Designing an antibody Fv against the Trp operon repressor

The target is the Trp operon repressor from Gammaproteobacteria: MNTSSHFDQLITHLFSCQSEETLSVALQELLTPSEVTEISKRLQIFRLLEDGVPQREIAKQLGVGIATVTRGSRALKAKEGNE

The starting design has a heavy chain (HC) and a light chain (LC), each numbered sequentially: VH: QVQLTESGPGLVAPSQSLSITCTVSGFSLTSHAIHWVRQPPGKGLEWLVVIYRGGDTGYNSALKSRLSISKDNSKSQVFLKMNSLQTDDTAMYYCARQGKEYYWGQGTTLTVSS VL: DIELTQSPATLSVTPGDSVSLSCRASQSIGENLHWYQQKSHESPRLLIKYTSELMSGIPSRFSGSGSGTDFTLSINSVETEDFGMYFCQQNDEYPLTFGGGTKLEIK

In silico complex, binder last:
């Protein structure tokens, strides 16, 4: 399975959207409601971690397990050299 | 280049209210959380409150009834208010930025005395 | 509230010695523990975040370890600029709390 090539095509497709409205439609056509919710929560975990919100508060606010927040914290530490 | 500067009244009588301002430069308040922390003379640090980049807040529950925090992103200012001051509120008050790097202001002294 | 107990209260050493400072939490905080240095008449300075992540500009002679309830700040070969107060701080839950501090002083 060539997931890298398909992912590049996905990115190209989303990048061709010229407004937030068309991007929203494109994402909702590709994703189930539960997938949209899941991805949206992952983004919020990153934002709250970057803000320095305590991990237990993040888990409470987003209704996710602490392990999910801890995985996000490790991912964010790996990426901090980029800023 | 990142800088935080606290300013406040210095001396206040008991039972009055405090207003302290943290003025920031070198970054945007829409990008970082700001904390307030105090340190009584010769003692340790006590966390008071945080305001996050989106405006959400977290308070020290022991002080929440007397504290409020707000900000004006366009003026690069964060405001700490505390009511019903007592002599044991005498301390150095710091604002601090969280993020990839942490920065602290120099602090401003509050003395609560008759 | 999570109480952080630091020991020893004072540590007297000669430059060149290696030291360890202890911070113990009243409940598990995972790795959500930061270390600060505060010199006389200065603001606190973050040395290490999340137990072991050394901050930019902090000398490599500083390191942190631990998890759960027991945490250690280590300074390998203390230099004269290292004397001052050291505080731990937990970032696991509100209210955020600090330890009482360890004073590192010249013998």
């Amino acid at each position: 399975m060539n997931t890298s090539s398909h992912f590049d095509q996905l990115i190209t497709h989303l990048f061709s959207c010229q407004s937030e409205e068309t991007l929203s439609v494109a994402l909702q056509e590709l994703l189930t409601p539960s997938e949209v919710t899941e991805i949206s929560k992952r983004l919020q975990i990153f934002r709250l971690l970057e803000d320095g919100v305590p991990q237990r508060e993040i888990a409470k606010q987003l209704g996710v397990g602490i392990a999910t927040v801890t995985r996000g914290s490790r991912a964010l530490k790996a990426k901090e050299g980029n800023e | 280049q990142v800088q935080l500067t606290e300013s406040g009244p210095g001396l206040v009588a008991p039972s009055q209210s405090l207003s302290i301002t943290c003025t920031v430069s070198g970054f945007s308040l829409t990008s970082h959380a700001i904390h307030w922390v105090r340190q009584p003379p010769g003692k340790g640090l006590e966390w008071l409150v945080v305001i996050y980049r989106g405006g959400d807040t977290g308070y020290n529950s022991a002080l929440k009834s007397r504290l409020s925090i707000s900000k004006d992103n366009s003026k690069s200012q964060v405001f700490l208010k505390m009511n019903s001051l007592q002599t044991d509120d005498t301390a150095m008050y710091y604002c601090a930025r969280q993020g990839k790097e942490y920065y602290w202001g120099q602090g401003t002294t509050l003395t609560v005395s008759s | 509230d999570i109480e952080l107990t630091q020991s020893p209260a004072t540590l007297s050493v000669t430059p060149g010695d290696s030291v360890s400072l202890s911070c113990r939490a009243s409940q598990s905080i995972g790795e959500n523990l930061h270390w600060y240095q505060q010199k006389s008449h200065e603001s606190p300075r973050l040395l290490i975040k999340y137990t072991s992540e050394l901050m930019s500009g902090i000398p490599s002679r500083f390191s942190g370890s631990g998890s759960g309830t027991d945490f250690t700040l280590s300074i390998n070969s203390v230099e004269t600029e290292d004397f001052g107060m050291y505080f731990c701080q937990q970032n696991d839950e509100y209210p955020l709390t600090f330890g009482g501090g360890t004073k590192l002083e010249i013998k």

Nothing here is measured in a lab: all structures and outcomes are computed predictions.

1. What is the binding verdict on LC S52N? Indifferent: no real difference is predicted. LC S52, in CDR-L2, has no steady contact with the target, and asparagine only grazes target K77. So faint a touch seems to add little, and the starting design stays.

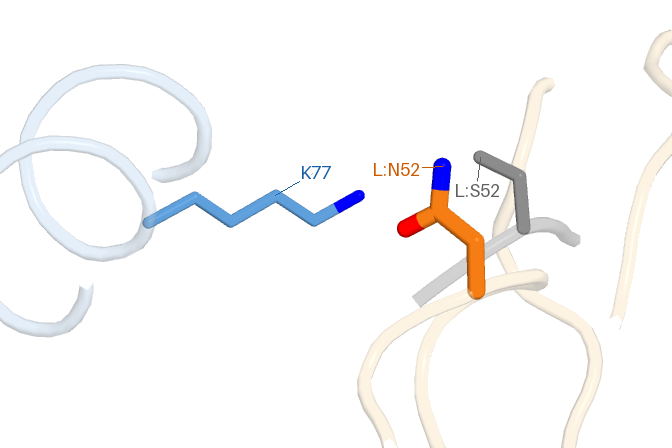
LC S52N beside target K77, with the old side chain gray, the new one orange and target residues blue. The close-ups each come from a single predicted structure, whose polar contacts are dashed; the description keeps to bonds found in a majority of the models.

2. After LC D92Q, does the binder attach better than before? Yes, it is predicted to. In CDR-L3, the aspartate lies against target R56 and forms a salt bridge with it. Glutamine gives up the charge but keeps the packing and adds a hydrogen bond between the two backbones. Meanwhile, neighboring LC E93 takes over the salt bridge, so the loop appears to gain a hold without sacrificing its charge pairing. This becomes the best design so far.

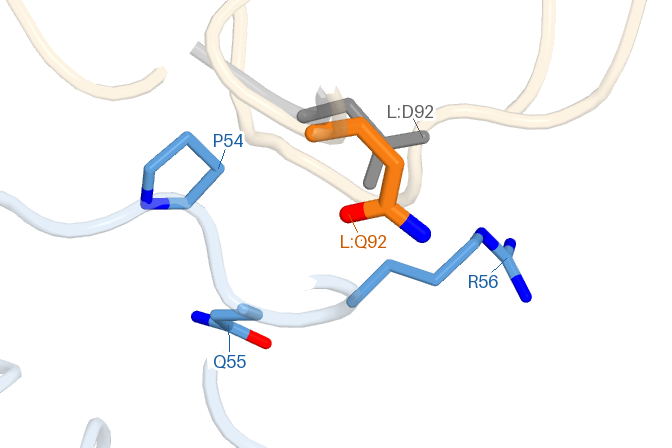
LC D92Q with target P54, Q55 and R56.

3. What do LC N91S and LC E93N together do to binding? They impair it severely in the prediction. In the best design so far, LC N91 hydrogen-bonds to the backbone of target G52 and rests on target P54, while LC E93 pairs with target R56. The variant cannot be placed on the target with confidence. Losing the charge pair is a plausible cause, but the two CDR-L3 changes cannot be separated, and both are dropped.

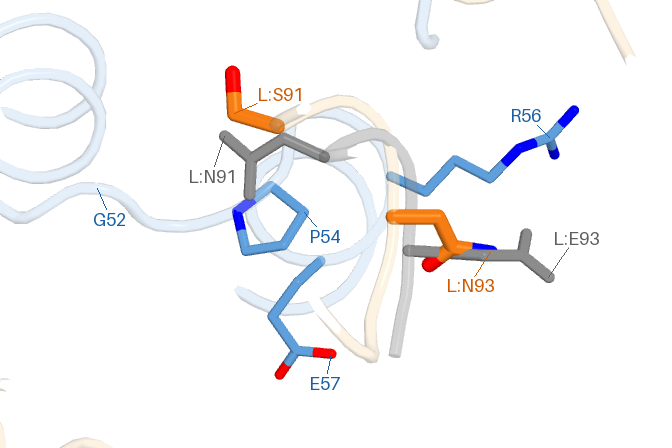
LC N91S and E93N with target G52, P54, R56 and E57.

4. Can the LC N91V variant out-bind the best design so far? Yes, the model says it can. Valine cannot make asparagine's side-chain hydrogen bond to target G52, and it only brushes target P54 and Q55. Elsewhere, LC Y50 gains contact with target K77. A compact nonpolar residue may let the loops settle better, though its own light contacts hardly explain the gain. The change is kept.

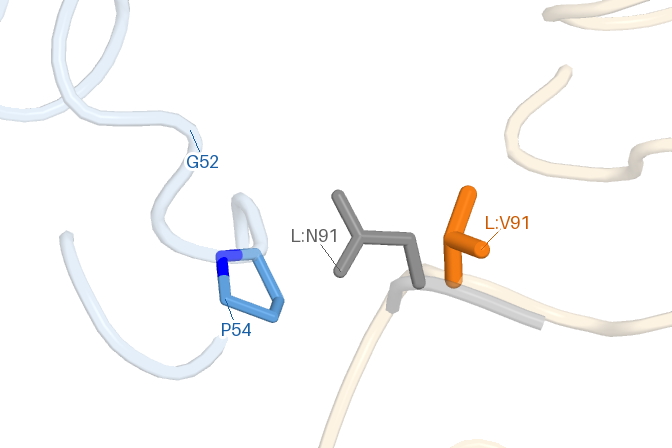
LC N91V with target G52 and P54.

5. What would you expect from HC A33D, HC Q98E, LC E93S and LC Y94D together? Expect much weaker binding, with no reliable placement on the target. Beforehand, HC A33 sits just within reach of target D51, and HC Q98 hydrogen-bonds to the backbone of target G52. LC E93 pairs with target R56, and LC Y94 lies against target P54 and E57. New acids near target D51 and E57 could be repelled, and a salt bridge and an aromatic ring go too. No single change can be blamed, and none is kept.

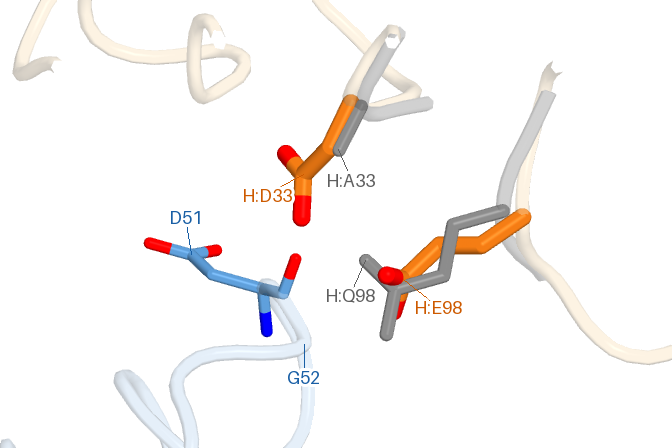
HC A33D and Q98E, laid onto the earlier design's pose, with target D51 and G52.

6. How does the HC I34V variant bind compared with the best design so far? About equally well, as modelled. Neither side chain at this CDR-H1 position makes steady contact with the target. Elsewhere, LC E53 gains a salt bridge to target K77 while LC Q92 loses its packing against target R56, shifts that may cancel. The isoleucine stays.

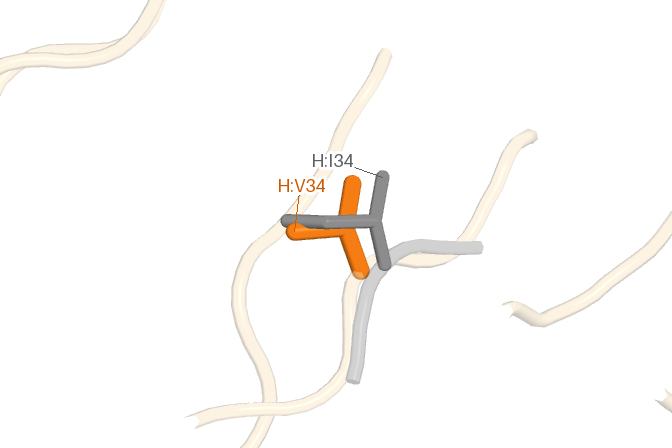
HC I34V, with no target residue close enough to be drawn.

7. What is the verdict on HC R53I? Strongly unfavorable: predicted binding is far weaker. The arginine, in CDR-H2, rests against target D51 and forms a salt bridge with it. Isoleucine offers that acid no partner, and the model finds no convincing complex. The positive charge seems to be an anchor, and arginine stays.

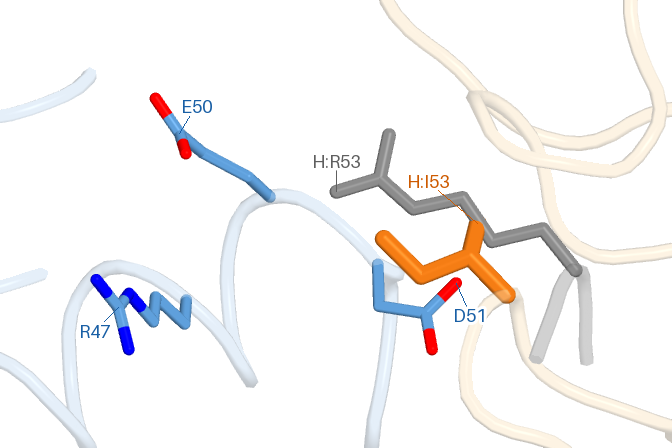
HC R53I with target R47, E50 and D51.

8. Does the binder attach better after LC L96Y? No, it is predicted to attach far less well. The CDR-L3 leucine sits against target P54, a natural nonpolar match. With tyrosine, the binding position becomes uncertain, perhaps because a larger, stiffer, hydroxyl-tipped side chain does not fit beside the proline. The change is dropped.

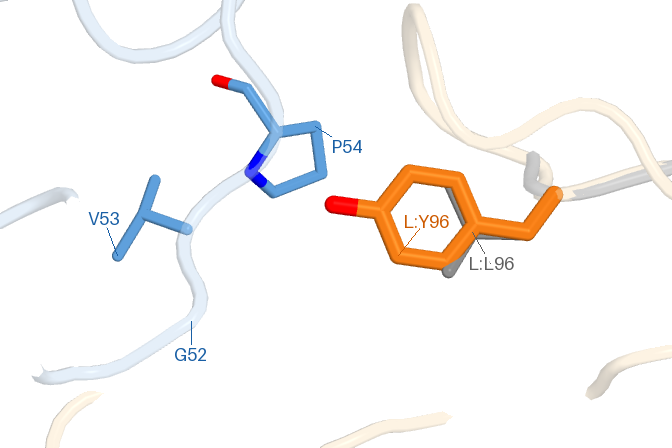
LC L96Y, laid onto the earlier design's pose, with target G52, V53 and P54.

9. What does HC R53D do to binding? It greatly impairs predicted binding. The salt bridge to target D51 gives way to an acid that would face another acid, and no dependable complex emerges. Since uncharged isoleucine also fares badly, losing the positive charge may be enough even without repulsion. Arginine stays.

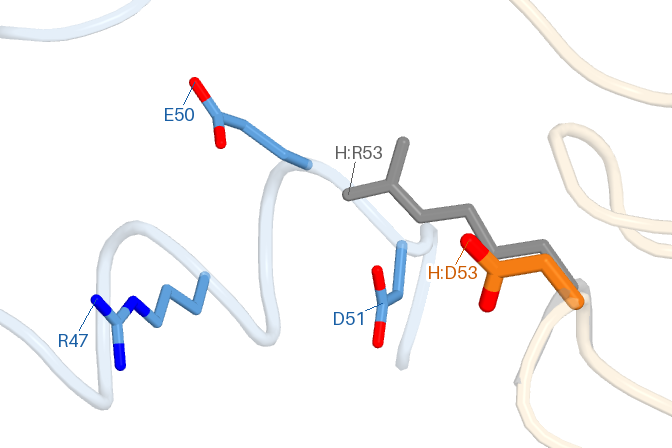
HC R53D, laid onto the earlier design's pose, with target R47, E50 and D51.

10. Can a variant with LC N32F and LC Q92R out-bind the best design so far? No, it falls far short in the prediction, with no trustworthy placement. LC N32, in CDR-L1, only skims target Q55, while LC Q92 holds target R56 through packing and a backbone hydrogen bond. Phenylalanine might crowd the first site, or arginine might be repelled at the second. Either could be responsible, and neither is kept.

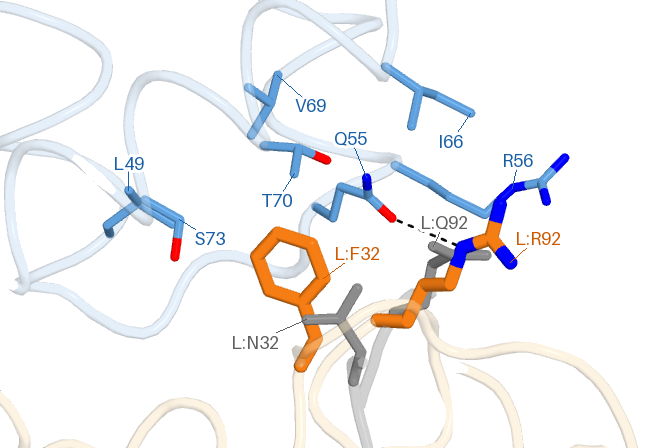
LC N32F and Q92R with nearby target residues, including Q55, R56 and I66.

11. What would you expect from HC Y52W? Expect weaker binding. The CDR-H2 tyrosine covers target G52 and V53. Tryptophan keeps those contacts and reaches target P54 as well, but LC Q92 loses its packing against target R56. The larger ring may nudge the binder out of its best fit, so touching more of the target need not help. Tyrosine stays.

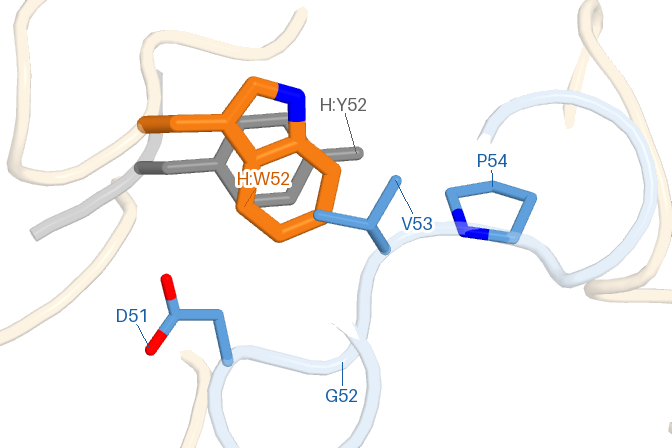
HC Y52W with target D51, G52, V53 and P54.

12. How does a variant with LC S28G and LC L96Y compare? It is predicted to bind far more weakly, and its position is again unresolved. LC S28, in CDR-L1, has only a glancing contact with target R56, whereas LC L96 rests on target P54. L96Y alone does similar harm, so it is the likely cause, and glycine offers no rescue. Both are dropped.

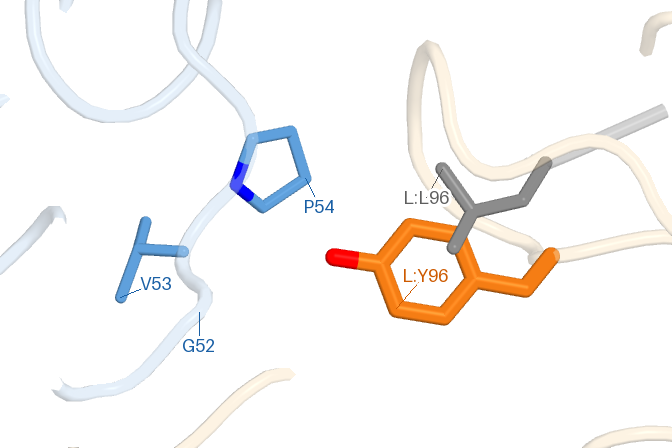
LC L96Y with target G52, V53 and P54.

13. What is the verdict on HC R53K with LC M55E? Favorable: stronger binding is predicted. Lysine preserves arginine's packing and salt bridge with target D51, supporting the idea that positive charge is what matters there. LC position 55, in CDR-L2, has no steady target contact before or after, though nearby LC E53 gains a salt bridge to target K77. That bridge also appears in variant 6 without a net benefit, so the source of the gain is unclear. Both changes are carried forward.

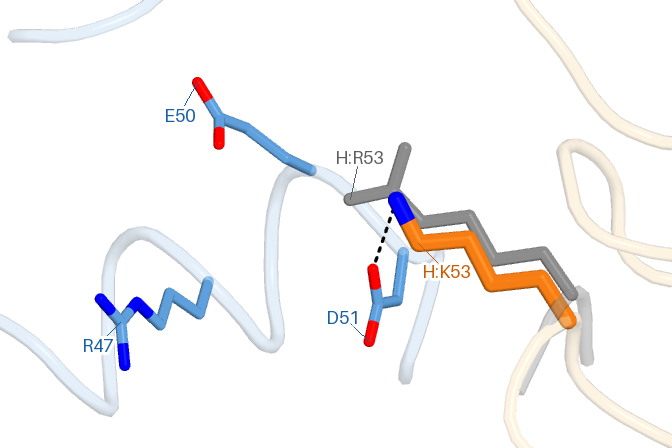
HC R53K with target R47, E50 and D51.

14. Does the binder attach better after HC Y52T? No, its predicted attachment is much poorer. Tyrosine lies against target V53, whereas the short threonine only grazes target D51. Next door, HC K53 loses its salt bridge to that aspartate, suggesting that the ring also helps position the lysine. Tyrosine, which outperforms both a larger and a smaller replacement, stays.

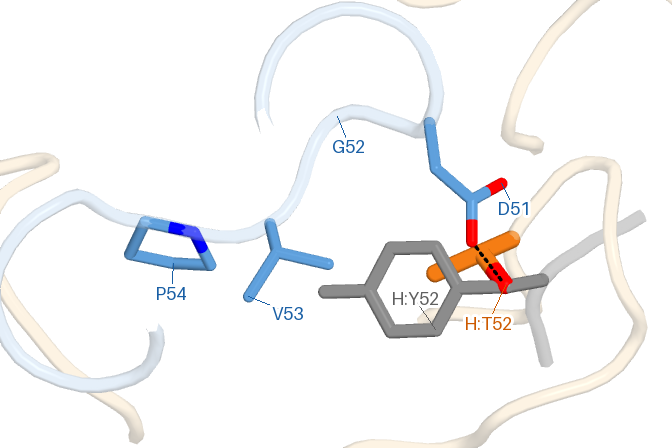
HC Y52T with target D51, G52, V53 and P54.

15. What do HC I34V, LC Y50F, LC S52N and LC Q92F together do to binding? They improve it in the prediction. HC V34 and LC N52 have no steady target contact, and LC F50 leans on target K77 as tyrosine does. LC F92 retains glutamine's packing and backbone hydrogen bond with target R56, and its ring also reaches target Q55 and I66. That added nonpolar contact is a plausible explanation, especially as I34V and S52N each make little difference earlier, but no variant isolates it. All four are kept.

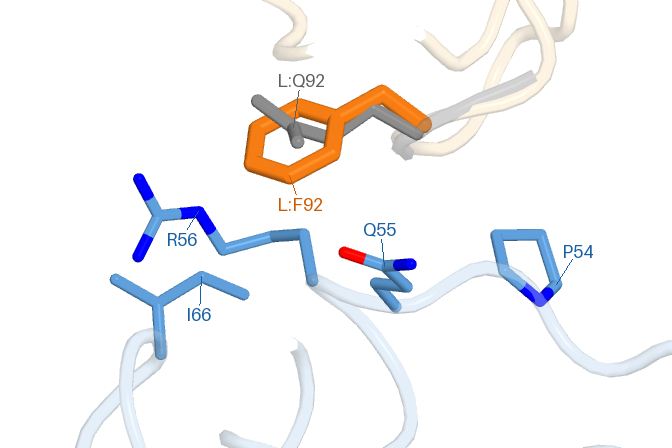
LC Q92F with target P54, Q55, R56 and I66.

The best design overall carries HC I34V and R53K with LC Y50F, S52N, M55E, N91V and Q92F. It is predicted to bind far better than the start, with moderate confidence in the interface. Its sequence is: VH: QVQLTESGPGLVAPSQSLSITCTVSGFSLTSHAVHWVRQPPGKGLEWLVVIYKGGDTGYNSALKSRLSISKDNSKSQVFLKMNSLQTDDTAMYYCARQGKEYYWGQGTTLTVSS VL: DIELTQSPATLSVTPGDSVSLSCRASQSIGENLHWYQQKSHESPRLLIKFTNELESGIPSRFSGSGSGTDFTLSINSVETEDFGMYFCQQVFEYPLTFGGGTKLEIK

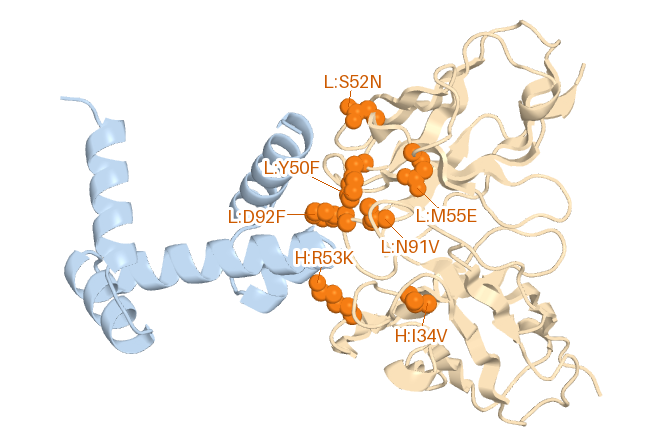
The final complex, with the target pale blue, the binder pale orange and side chains that differ from the start as orange spheres.

What does this target want from a binder? The predictions favor a grip on target D51 through E57, with further contacts at target I66 and K77. On the HC, they favor lysine or arginine at 53 for target D51, tyrosine at 52 against target V53, and Q98 hydrogen-bonding to the backbone of target G52. On the LC, they favor valine at 91, with Y94 and L96 against target P54. Target R56 is best met by an uncharged residue at LC 92, phenylalanine in the best design, beside the acidic LC E93. An aromatic ring at LC 50 and the acidic LC E53 attend to target K77.

The predictions disfavor losing the positive charge at HC 53, replacing HC Y52 with tryptophan or threonine, and enlarging LC L96 to tyrosine. Less certainly, since the evidence comes from combined changes, they argue against removing the acid at LC 93 or placing like charges near target D51, R56 and E57.